# Reading a nanobody interface, one substitution at a time

A phenylalanine on a helix, with aspartates on neighbouring turns, marked the site studied here: an oily ring amid charged side chains. The target was a helix-turn-helix domain-containing protein from Halobacteria, possibly a single domain of it, and the binder was a nanobody.

Target sequence: MVEIYEQEEASIDETDIQFAIDQGRGVKTEFYPTIPEDPKKLAITACALANNGGGQILLGVDRSGNKIGVDDSAIEEKAKEVLNQNLKRRLDRKYVSSTVEIGDSNIVLLMIDRYKKYPLTADGRFYIRHQDEDHLLNPHEVWELMNTSIGAMDSGEE

Starting nanobody: EVQLVESGGGLVQAGGSLRLSCAASGSISEDSRVGWYRQAPGKQRVVVASIFGPGMIMYSNSVKGRFTISRDNAKNTVYLQMNSLKPEDTAVYYCWLINEDLFKYWGQGTQVTVSS

Every structure and binding outcome here was a prediction from a modelled interface, not a measurement. Residues are numbered sequentially along each chain, without an antibody scheme. Substitutions were made in the nanobody, and each variant was compared with its parent, the best design at that point.

## P54G

The starting nanobody had no reliable pose, so its CDR2 proline, P54, had no known partner. With glycine there, the predicted outcome for binding was a decline. Glycine loosens a backbone that proline restrains, but the pose stayed too uncertain to confirm that explanation.

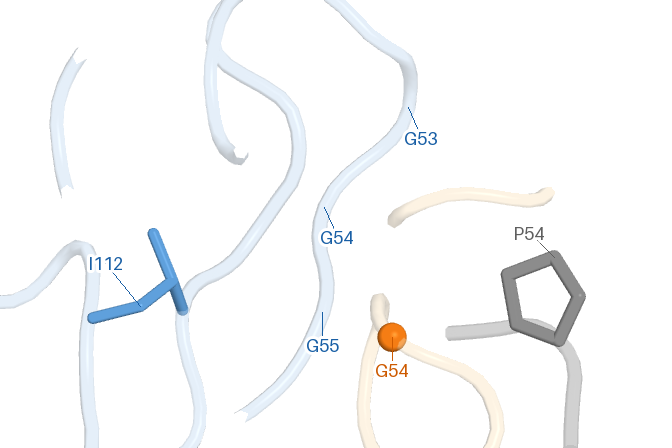
P54G with target G53, G54, G55 and I112, the old side chain in gray, the new in orange and target residues in blue. Each close-up shows one of several predicted models, with close polar atoms joined by dashes; a bond that most other predictions lack is treated as absent in the text.

## E30D

This substitution shortened an acidic CDR1 side chain whose contacts were unknown. In simulations, the variant was predicted to bind about as favorably as the parent. The charge was conserved, the pose remained unsettled, and E30 was kept.

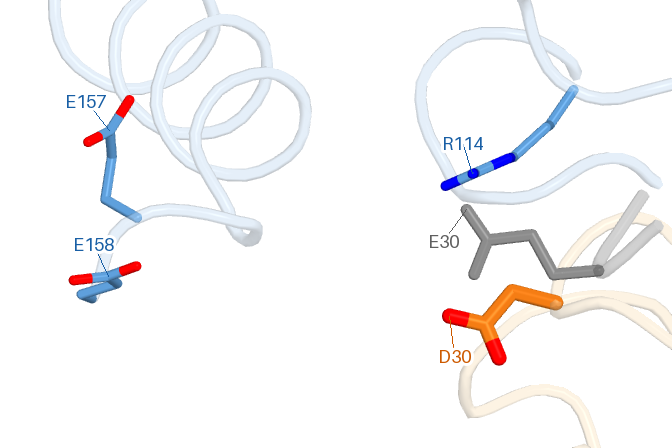
E30D with target R114, E157 and E158.

## E30D and R33L

Here E30D was paired with leucine in place of CDR1's R33, which also had no assigned partner. Together they made the nanobody a poorer predicted binder. No dependable pose emerged. Since E30D alone had been neutral, suspicion fell on losing the arginine.

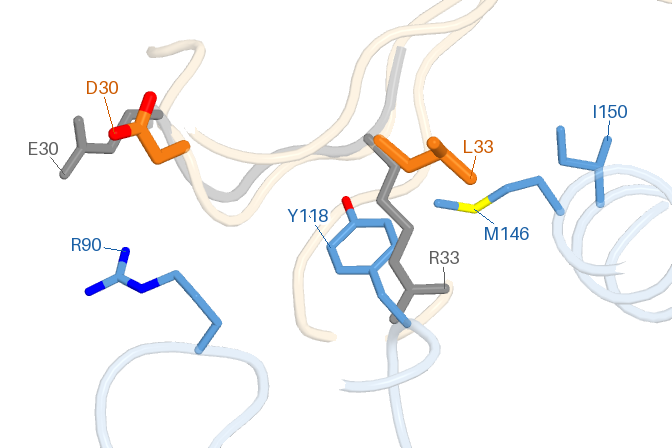
E30D and R33L with target R90, Y118, M146 and I150.

## R33S and Y59N

R33 became serine and CDR2's Y59 became asparagine, neither having established contacts. Predicted binding declined. Both side chains had shrunk, but the placement was still doubtful and their effects could not be separated.

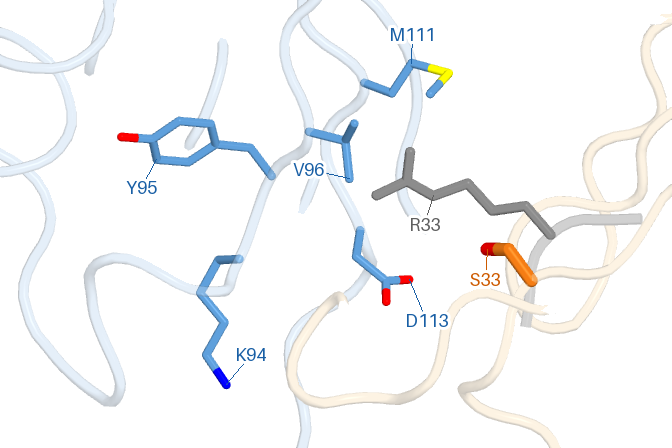
R33S with target K94, Y95, V96, M111 and D113.

## K104P

Proline replaced K104, a CDR3 lysine with no known partner yet. The modelled variant bound less favorably than the parent and found no convincing pose. Losing the charge or constraining the backbone could have been responsible.

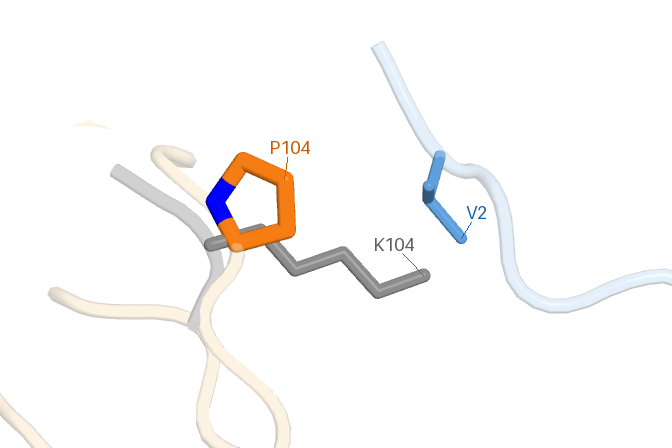
K104P with target V2.

## K104Y

The same lysine was exchanged for tyrosine, which made the nanobody a poorer binder in the prediction. The pose was again unreliable. Two very different neutral replacements had now fared similarly, suggesting that the positive charge mattered.

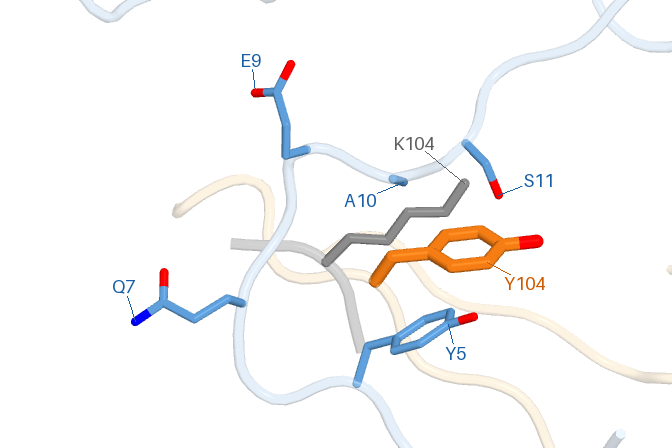
K104Y with target Y5, Q7, E9, A10 and S11.

## R33L

Leucine was next substituted for R33 alone, still without known contacts. The computed outcome was a decline, with no trustworthy pose. All the variants lacking this arginine had lost ground, so its charge or reach was probably useful.

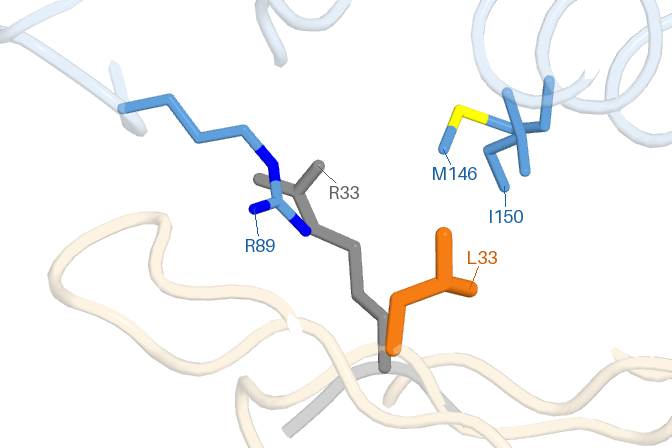
R33L with target R89, M146 and I150.

## F103R

Arginine replaced F103, a CDR3 phenylalanine whose surroundings were undetermined. This variant was predicted to bind more favorably than the parent, and a credible pose appeared. R103 lay against the target's loop residue E9 and formed a salt bridge with it. A cation probably suited this acidic loop better than a hydrophobic ring did. F103R was carried forward.

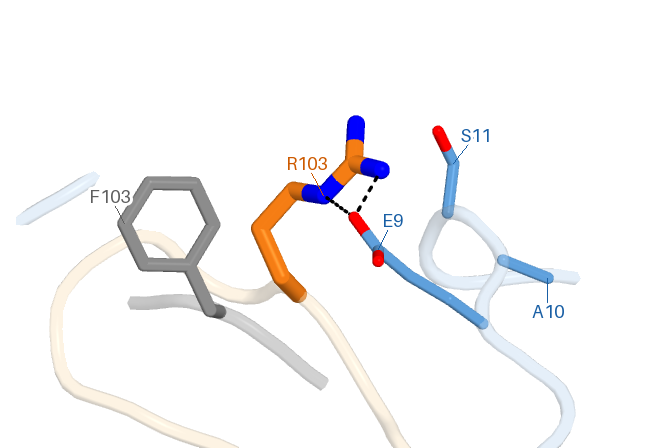
F103R with target E9, A10 and S11.

## M56N and I98L

In CDR2, M56 rested against the target's K28, while in CDR3, I98 only grazed the target's I12. Changing them to asparagine and leucine gave a better predicted binder. N56 kept the K28 contact, L98 packed against target M111, and the nanobody's M58 gained contact with target Q56. Leucine, branching farther from the backbone, may have fitted the hydrophobic surface better, but neither substitution was tested alone. Both entered the parent.

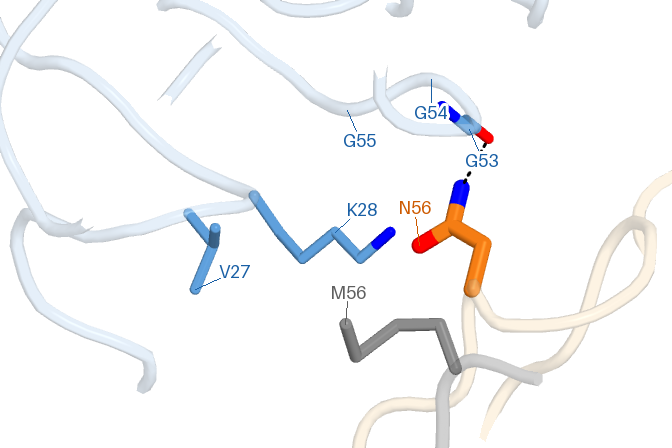
M56N with target V27, K28, G53, G54 and G55.

## K104R

K104, which now formed a salt bridge with D16 on the target's helix, was changed to arginine. The predicted outcome was an improvement. The salt bridge persisted, so the contacts did not explain the gain, although arginine's broad guanidinium group can engage a carboxylate especially well. This variant became the parent.

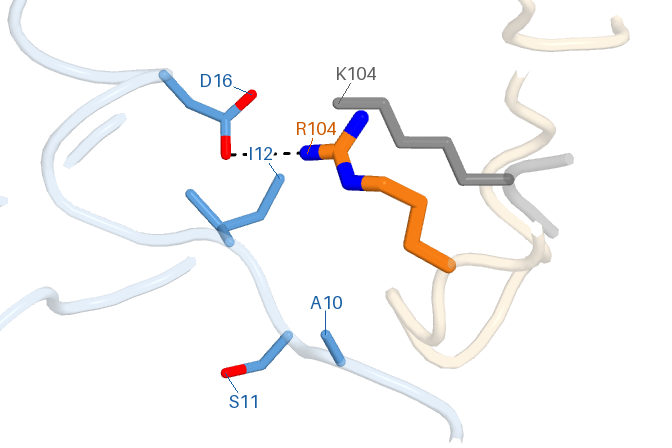
K104R with target A10, S11, I12 and D16.

## S50A and N56H

CDR2's S50, lightly touching target F19, became alanine. N56, by now only brushing target K28, G53 to G55 and I112, became histidine. The modelled variant bound less favorably than the parent.

A50 packed on F19, H56 packed against and hydrogen-bonded to K28, and the nanobody's F52 met target G55. However, its R33 left target V96 and its M58 left target Q56. Those losses may have outweighed the gains, with neither substitution singled out.

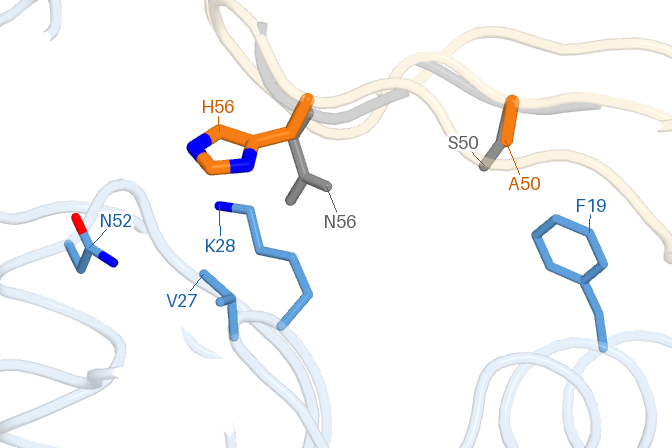
S50A and N56H with target F19, V27, K28 and N52.

## N56Y

Tyrosine replaced N56 at its glancing contact with the target's K28 and glycine-rich loop. This made the nanobody a far poorer predicted binder. Y56 packed on K28, but the pose shifted: the nanobody's F52 and L102 gained target G55 and M111, respectively, while R33 and M58 lost the same partners as with histidine. A rigid ring seemed harder to accommodate here than asparagine or flexible methionine.

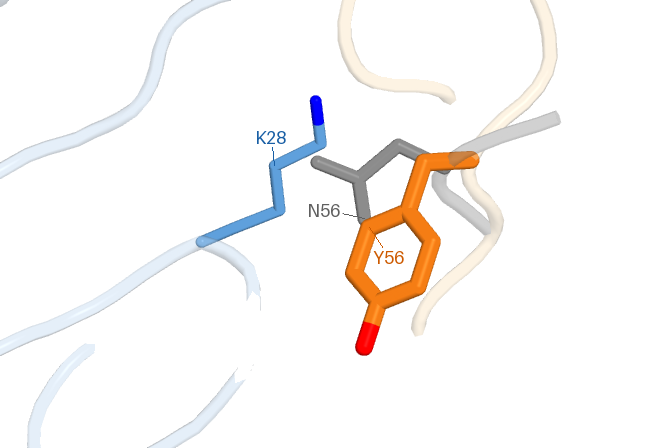
N56Y with target K28.

## M58R and Y59R

In CDR2, M58 nestled among target F19, Q23, K28 and Q56, and the backbone of Y59 hydrogen-bonded to target Q23. Both became arginine. Predicted binding declined steeply, and the pose became unreliable. Placing a positive charge beside the target's phenylalanine and lysine was a plausible cause, though Y59R could also have contributed.

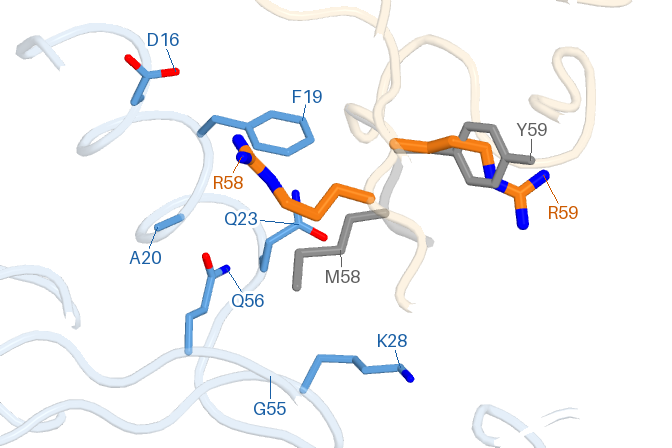
M58R and Y59R laid onto the parent's pose, with target D16, F19, Q23, K28 and Q56.

## R104A

Alanine replaced R104, the salt-bridge partner of target D16. In simulations, the variant was predicted to bind far less favorably than the parent and no longer docked convincingly. A methyl group could neither reach the aspartate nor complement its charge, which likely removed an anchor.

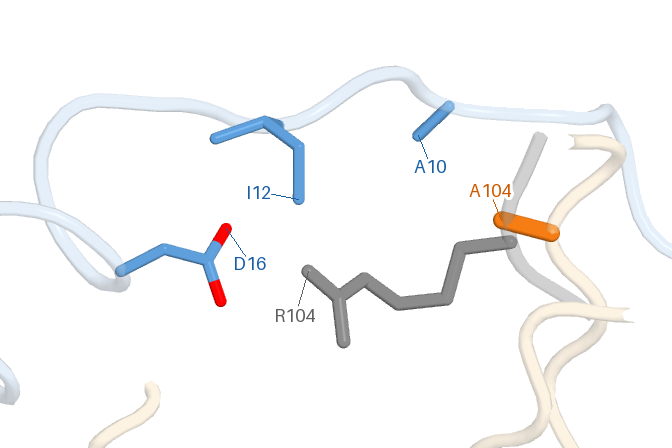
R104A laid onto the parent's pose, with target A10, I12 and D16.

## L102Y

CDR3's L102, which sat against V96 on a target strand, became tyrosine. The result was a poorer predicted binder. Y102 retained V96 and hydrogen-bonded to target D113, but the pose moved. The nanobody's F52 reached target G55 and its N56 hydrogen-bonded to the backbone of target G53, while its R33 lost V96. The larger ring may have displaced a better overall fit.

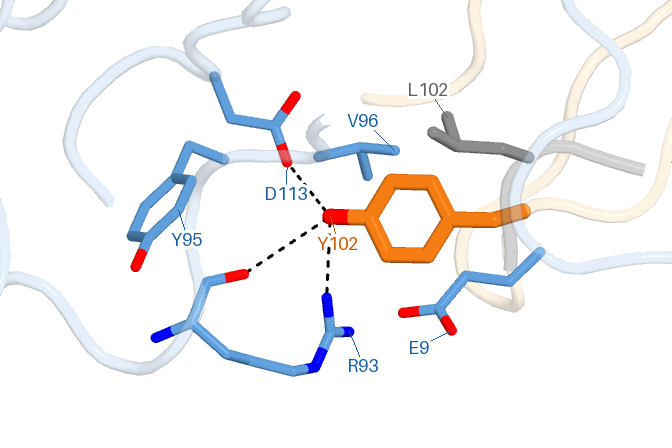
L102Y with target E9, R93, Y95, V96 and D113.

## G55D

The nanobody's G55, in CDR2, hydrogen-bonded through its backbone to target K28. With aspartate there, the predicted outcome was an improvement. The same backbone bond remained, leaving the gain unexplained by contacts. Attraction to the nearby lysine or a less flexible loop may have helped. G55D was carried forward.

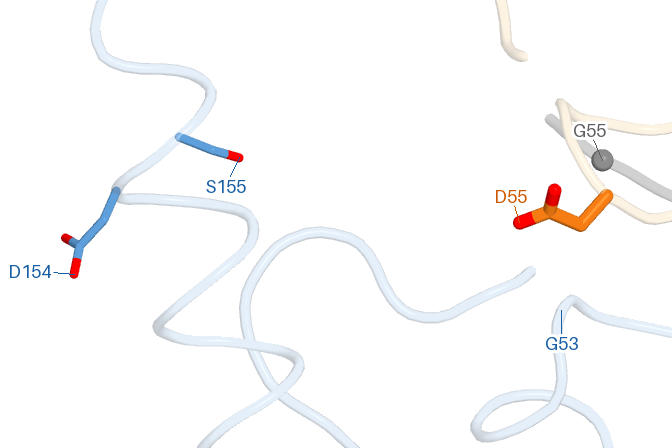
G55D with target G53, D154 and S155.

## R104H

Besides its salt bridge to target D16, R104 now packed against target S11 and made side-chain and backbone hydrogen bonds with it. With histidine instead, the modelled variant bound far less favorably than the parent, and no secure pose remained. Histidine is shorter and mostly neutral. Together with the other replacements here, this pointed to a need for a long cation.

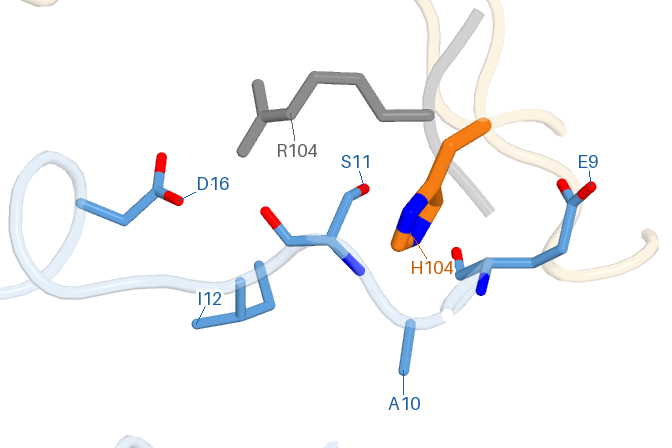
R104H laid onto the parent's pose, with target E9, A10, S11, I12 and D16.

## The resulting design

The best design carried G55D, M56N, I98L, F103R and K104R. It had a confidently modelled interface and was predicted to bind far better than the starting nanobody.

Final nanobody: EVQLVESGGGLVQAGGSLRLSCAASGSISEDSRVGWYRQAPGKQRVVVASIFGPDNIMYSNSVKGRFTISRDNAKNTVYLQMNSLKPEDTAVYYCWLLNEDLRRYWGQGTQVTVSS

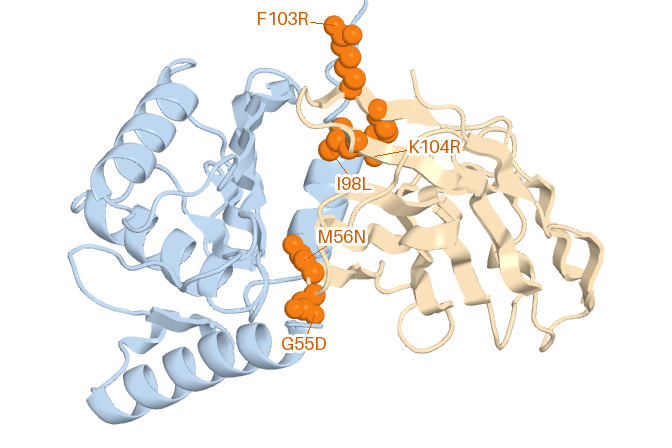
The final complex, with the target pale blue, the nanobody pale orange and the substituted side chains as orange spheres.

## What the predictions favored

The target's acidic residues called for long, positive side chains. The clearest case was nanobody R104, paired with target D16. R103 lay against target E9, though without its earlier salt bridge, while R33 paired with target D113 and framework R45 with target D13. Conversely, the target's basic R114 and K116 were met by acidic E30 and D31.

Nonpolar side chains covered the target's hydrophobic patches: V47 and M58 on F19, L98 on I12 and M111, F52 on M111, and L102 on V96. Near target K28, the favored design had aspartate at nanobody position 55 and a compact asparagine at 56. Backbone hydrogen bonds from nanobody positions 55, 59 and 102 engaged target K28, Q23 and S11, respectively.

The predictions argued against neutral residues at nanobody positions 33 and 104, glycine at 54, aromatic rings at 56 and 102, and arginines at 58 and 59 together. They favored matched charges and a preserved overall fit above an extra hydrogen bond gained at the expense of packing elsewhere.